Variants of a minibinder against an AcrR family regulator

The target was an AcrR family DNA-binding transcriptional regulator from Bacteroidota, or possibly one domain of it.

Target sequence: MENKKTRDEILSAYMNHLLEKGLRPASVYAFARDLEMEEAGFYKHFGSFEALEKAVFKAFFDQSMQLLAQNKEYHDFDAKNKVIAFYYTFFEVLKANRSYVLLALNDKKDKLKVLASLSELKKAFSEYIAGLEIETPKLPHDKIEKVKERSLRESAWAQLLFTLRFWIEDTSADFEKTDVFIEKSVNTAFALLDATTLNSVFDLGKFLYHEKIMSN

Starting binder sequence: LTVPELYDAVARRGAAGLDNDDDPSHLSKTHQLFREGVRLFVRQFHERARAAGEPPQLPPAELIAQ

Structure prediction before any mutation:
Amino acid sequence: MENKKTRDEILSAYMNHLLEKGLRPASVYAFARDLEMEEAGFYKHFGSFEALEKAVFKAFFDQSMQLLAQNKEYHDFDAKNKVIAFYYTFFEVLKANRSYVLLALNDKKDKLKVLASLSELKKAFSEYIAGLEIETPKLPHDKIEKVKERSLRESAWAQLLFTLRFWIEDTSADFEKTDVFIEKSVNTAFALLDATTLNSVFDLGKFLYHEKIMSN
Amino acid sequence: LTVPELYDAVARRGAAGLDNDDDPSHLSKTHQLFREGVRLFVRQFHERARAAGEPPQLPPAELIAQ
């Protein structure tokens, strides 16, 4: 029988190597040898260490989704509270793995490599946001509406990415400043999407325009 | 408090509008309860995984699938 490792066993072994050594394994060959597995067994699951690192961040997302899926109260939350629960859950998962995340991301000088390491997380998170069916004001043109839908997903990703950066740099006790940032930023994001808020701004603008015209 | 009780308190506070006087530089009382509910649930999940003999190292996605 071949000595095979599961995908998740390979992920965990890589994370432990990075935590223990502070650097990637010297080669896939050396890493596979240390695991007492064939190098071909690694390539069954990952084409490179870069692919593996993308999968680790996706695994943090998947862990967060599994935690939320098992929480009965989550299923009855509105979209805003689902996003809040996701943020608190995801950052609890990251906090448990902070040393790995800092080694994987914080020492990189190349921001494009950092963003590439997060590409599987981005895809999964964007699909999660799309599936929430967040209510937004309808715009008058189909092409503008399509741009709005794409912009919402990209804005949600940008918010998560900025929260991640904030958390990486957060030195407060138990990362409480990140929790405050989550509260303020998610509340703000959903307030800006509120049709009543936008209608009120429009109504104020109409009043001010009318008063200017009529006073002349 | 249990996870359900924490989330019930979050819902009651939201309906009552109780956070309007909170210091904006600190987490609101409602979100303190929300965060505590999340943290308690995550801790209970990890305790179940440890009792099942799974290593505490991440990712624990396999533990959920089991």

All structures and outcomes reported here were predicted computationally, not measured.

The first variant, R35->E with E62->D, decreased predicted affinity relative to the starting design, which remained the incumbent. Binder R35, in helix 2, had formed a salt bridge with target D179. Glutamate instead placed a negative charge near target D179 and E92, making repulsion the likely cause. Binder loop position 62 had no stable target contact in either form.

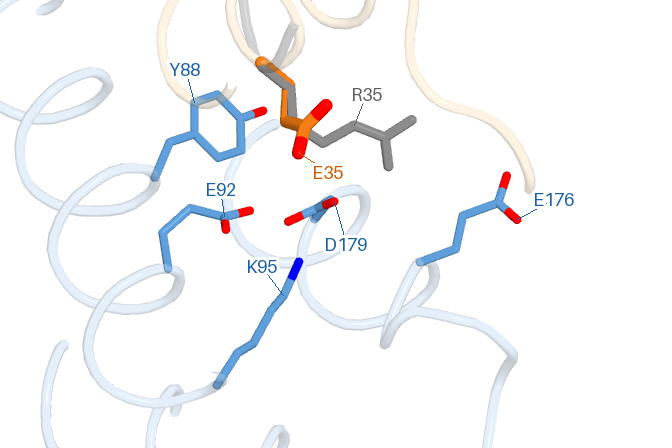
R35->E near target Y88, E92 and D179, with the old side chain in gray, the new one in orange and target residues in blue. Here and below, any dashes link polar atoms that lie close in one sampled model; only those that persist from model to model count as bonds in the text.

Combining L27->W with F45->Q caused a large decrease in predicted affinity. Binder loop residue L27 had rested against target D179, V180 and E183, and F45 in helix 2 against target L67. The variant could not be placed reliably on the target. Tryptophan may have been too bulky, or glutamine too polar for a leucine neighbour.

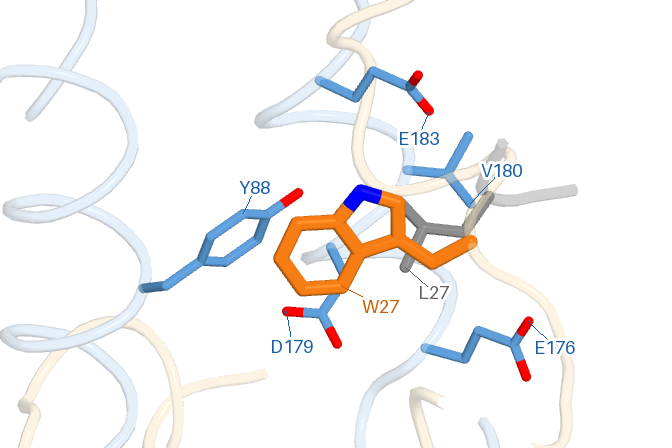
L27->W overlaid on the incumbent's pose, near target D179, V180 and E183.

With H31->F and F34->N, predicted affinity decreased sharply. In binder helix 2, H31 had contacted target I84 and E183 and hydrogen-bonded to Y88, while F34 had lain among target F77, N81, I84, A85 and Y88. No dependable binding mode emerged. A small amide probably suited this largely hydrophobic patch poorly, and phenylalanine could not supply histidine's hydrogen bond.

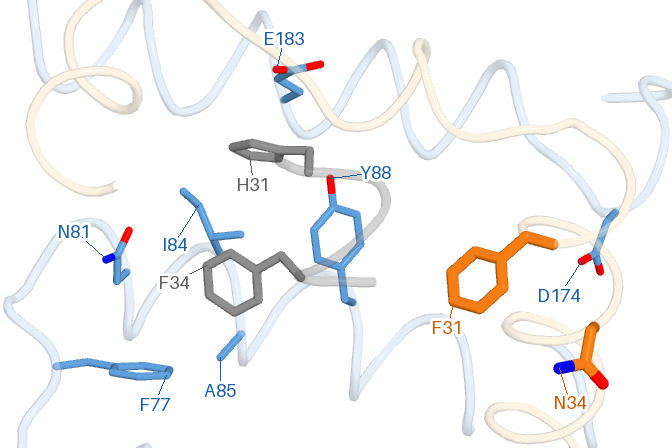
F34->N and H31->F overlaid on the incumbent's pose, near target F77, I84, Y88 and E183.

The edits V3->H and Q57->K greatly decreased predicted affinity. Neither binder residue, V3 in helix 1 or Q57 in a loop, had made a persistent target contact, and the variant's placement was uncertain. The contacts did not explain this result.

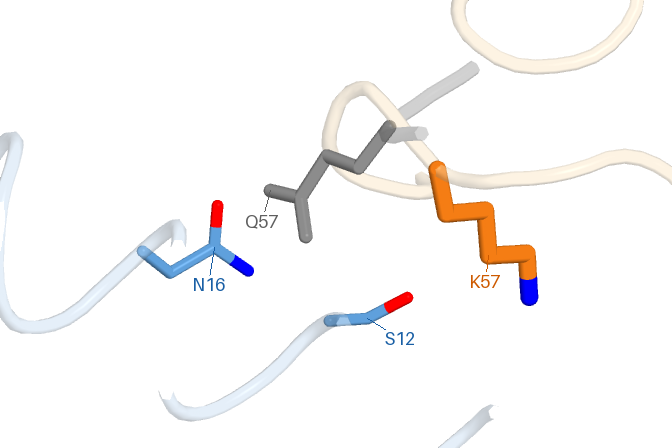
Q57->K with target S12 and N16.

Pairing P24->Y with P60->N brought a steep decrease in predicted affinity. Of these binder loop prolines, P24 had only grazed target V180 and K184, and P60 had no regular partner. The complex became poorly defined. Because proline restricts the backbone, the edits may have loosened the loops.

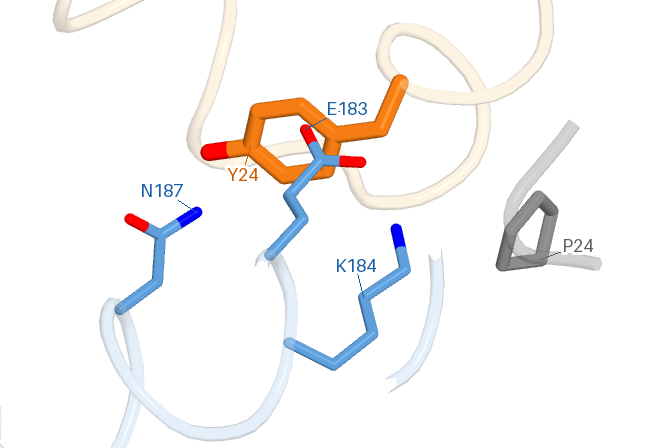
P24->Y overlaid on the incumbent's pose, near target E183, K184 and N187.

For F41->L with F45->I, predicted affinity decreased. In binder helix 2, F41 had spanned target L67, Q70 and N71, whereas leucine reached only L67. Isoleucine at binder position 45 retained just a marginal contact with that same target residue, and the binder shifted. Two smaller side chains apparently covered this surface less well than the aromatic pair.

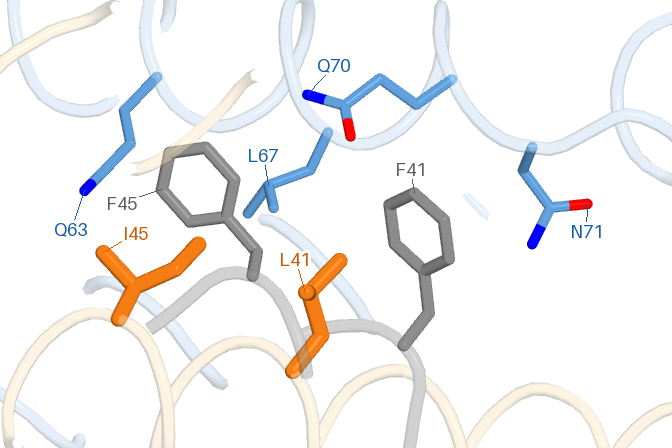
F41->L and F45->I with target Q63, L67, Q70 and N71.

The variant carrying F41->M and P59->A left predicted affinity essentially unchanged and was not retained. Binder M41 contacted target L67 and T89, suggesting that a long, flexible hydrophobic chain could stand in for the ring. Binder loop position 59 traded a glancing contact with target M15 for one with Q63.

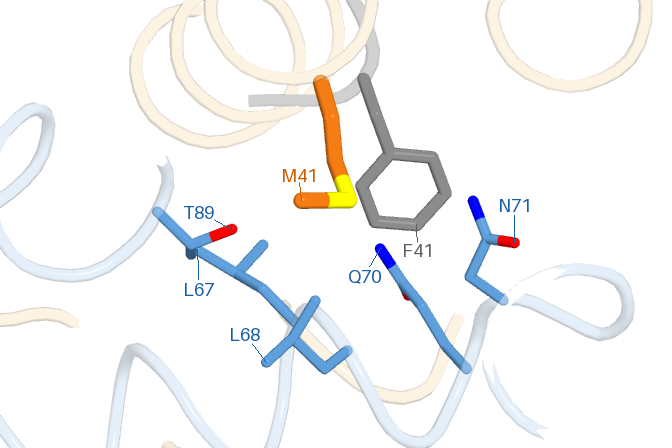
F41->M with target L67, Q70, N71 and T89.

After S25->W and S28->N, predicted affinity decreased substantially. In the binder loop before helix 2, S25 had brushed target V180, and S28 had hydrogen-bonded to target E183 through both backbone and side chain. The variant had no trustworthy placement. Asparagine may have disrupted serine's close fit to the carboxylate, or tryptophan may have crowded the loop.

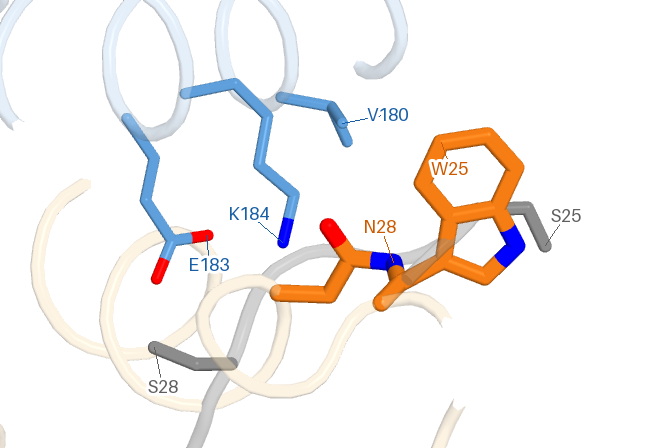
S28->N and S25->W overlaid on the incumbent's pose, near target V180, E183 and K184.

Combining F34->L with H46->Y produced a large increase in predicted affinity, and this variant became the incumbent. Binder L34 kept the contacts with target F77, I84, A85 and Y88, so this patch did not appear to need an aromatic ring. Further along helix 2, where histidine had lacked a consistent partner, binder Y46 hydrogen-bonded to target Q63 and lay against A96. Binder V10 and A11 also came into contact with target F77. Tyrosine's longer reach plausibly helped, but neither edit was tested alone.

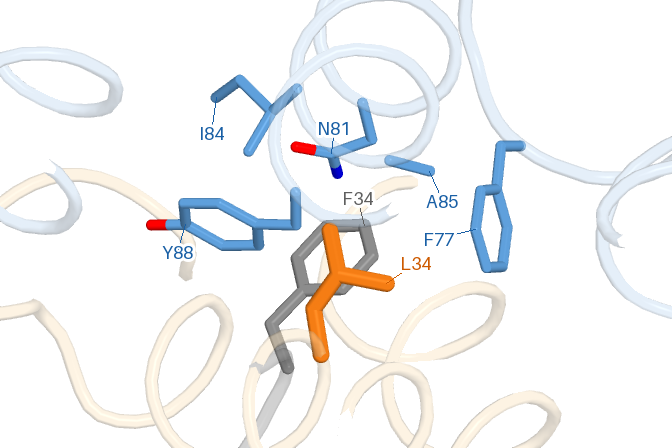
F34->L with target F77, I84, A85 and Y88.

On this new background, H31->N with P55->I strongly decreased predicted affinity. In the incumbent, binder H31 hydrogen-bonded to target N81 and E183. Asparagine kept the bond to E183 but exchanged N81 for Y88, and binder A11 lost contact with target D76 and F77. Binder loop position 55 gave up only a faint contact with target S12. The shorter asparagine may have been unable to bridge histidine's two partners.

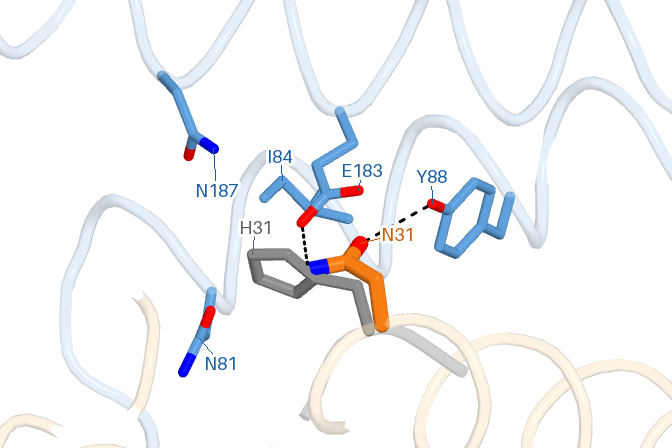
H31->N with target N81, I84, Y88 and E183.

The pair H31->F and Y46->F led to a large decrease in predicted affinity. Both new rings still touched the target, but binder position 31 lost its hydrogen bonds to target N81 and E183, and position 46 its bond to target Q63. This suggested that ring bulk alone was insufficient at one or both sites.

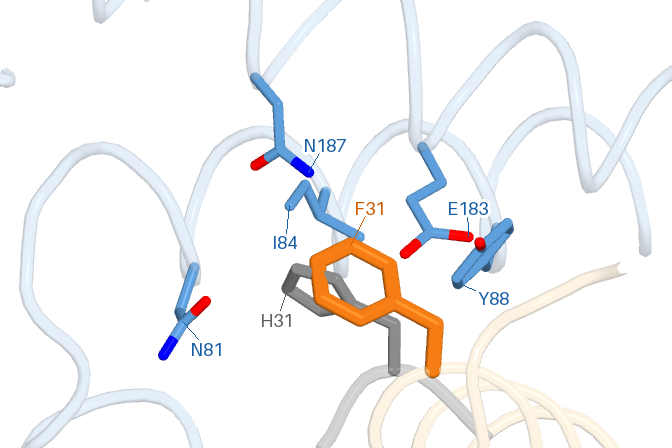
H31->F with target N81, I84, Y88 and E183.

When H31->R accompanied Q57->S, predicted affinity decreased steeply. Binder R31 stayed against target I84 and E183 but made neither of histidine's hydrogen bonds, despite a charge complementary to the glutamate. In this incumbent, binder Q57 contacted target M15 and L19 and hydrogen-bonded to N16 and N97, whereas serine kept only M15. Either loss could have contributed.

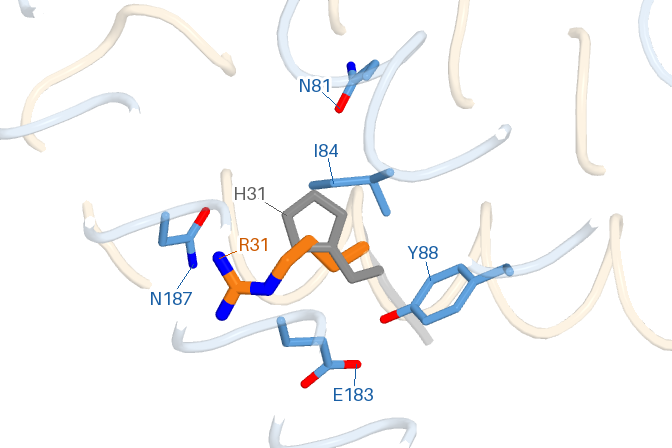
H31->R with target N81, I84 and E183.

Together, G14->S and Y46->E decreased predicted affinity. Binder S14, in helix 1, gained a hydrogen bond to target N81, but binder E46 lost tyrosine's contacts with target Q63 and A96. The loss at position 46 seemed the likelier cause, although it was not isolated.

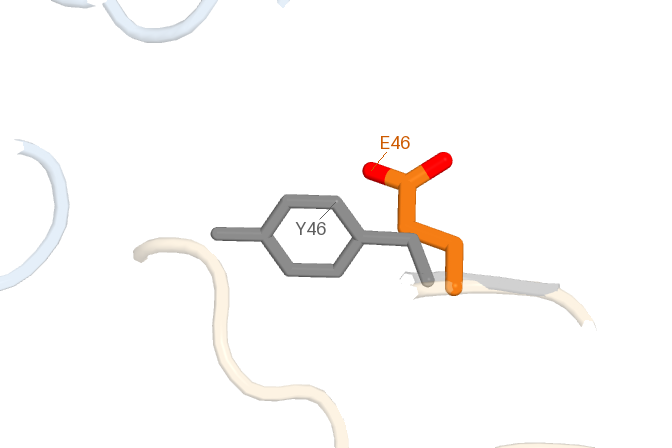
Y46->E, with the incumbent overlaid on the variant's pose.

With F41->M and A51->R, predicted affinity held about level, and the incumbent was kept. Binder M41 contacted target L67, L68 and T89, where phenylalanine had contacted L67 and Q70. Binder position 51, late in helix 2, made no lasting contact before or after. Methionine again appeared to be tolerated.

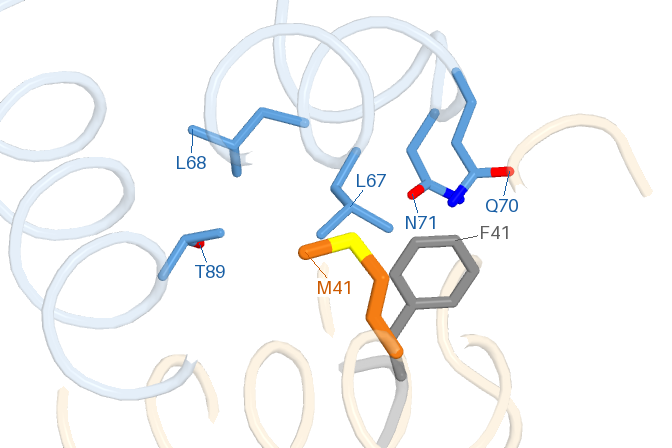
F41->M with target L67, L68, Q70 and T89.

The edits P24->F and V38->H sharply decreased predicted affinity. Binder V38, in helix 2, had sat against target Y88 and T89, where a larger, more polar histidine may not have fitted. However, the variant yielded no reliable complex, and removal of binder P24 had already accompanied another large decrease, so the cause remained open.

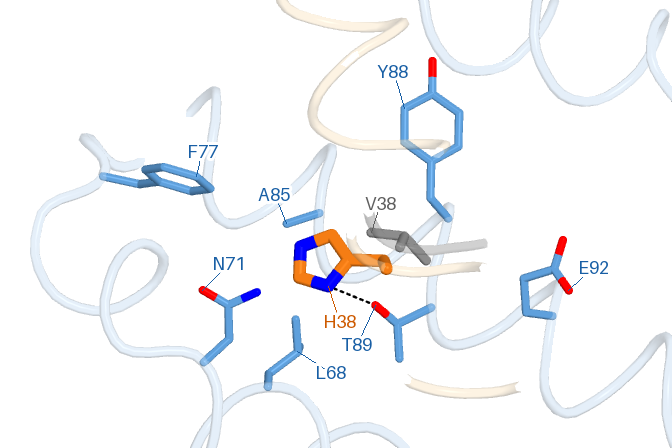
V38->H with target A85, Y88, T89 and E92.

Pairing Y7->F with G14->S increased predicted affinity, and both edits were carried forward. In helix 1, binder F7 kept tyrosine's contacts with target N71, E73 and F77 and added Y74, perhaps because the ring settled closer without its hydroxyl. Binder S14 again hydrogen-bonded to target N81, which glycine had only skimmed. The two contributions could not be separated.

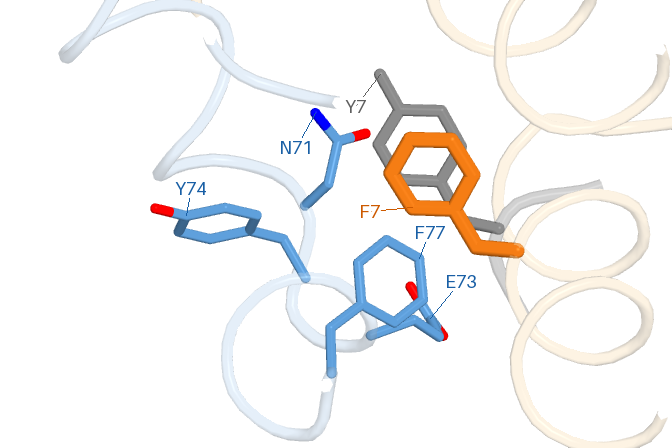
Y7->F with target N71, E73, Y74 and F77.

This variant, carrying Y7->F, G14->S, F34->L and H46->Y, was the best overall. It showed a large increase in predicted affinity over the start, and its interface was modelled with confidence.

Final binder sequence: LTVPELFDAVARRSAAGLDNDDDPSHLSKTHQLLREGVRLFVRQFYERARAAGEPPQLPPAELIAQ

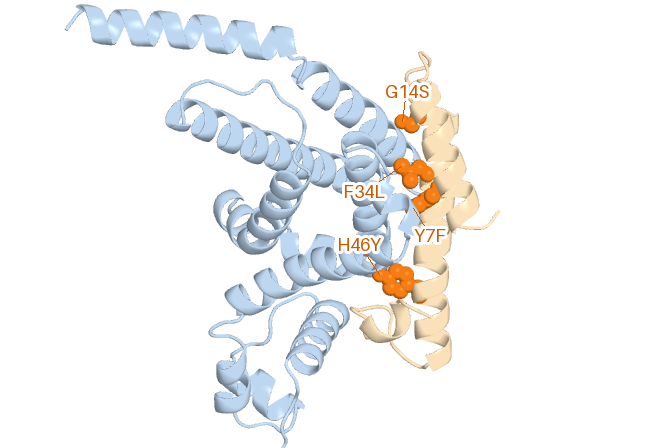
The final complex, with the target in pale blue, the binder in pale orange and side chains that differ from the start as orange spheres.

Overall, the predictions favored a hydrophobic face on binder helix 2: leucine at 34 against target F77, I84, A85 and Y88, a compact valine at 38 against target Y88 and T89, and phenylalanine at 41 and 45 over target L67, with methionine tolerated at 41. The preferred design extended this face with binder F7 near target Y74 and F77, and binder Y46 against target A96. The tyrosine's hydrogen bond to target Q63 was absent from the final model, so its reach may have mattered more than that bond.

Around this core, the predictions favored well-matched polar groups: binder H31 bridging target N81 and E183, small hydrogen-bonding serines at binder positions 14 and 28, and binder R35 and R39 facing the acidic patch of target E92, D174 and D179. They disfavored variants with glutamate at binder position 35 or 46, polar residues at 34, 38 or 45, smaller side chains at 41 and 45 together, bulky aromatics at 24, 25 or 27, or any tested replacement of H31. Because every variant carried two edits, these preferences for individual positions remained inferences.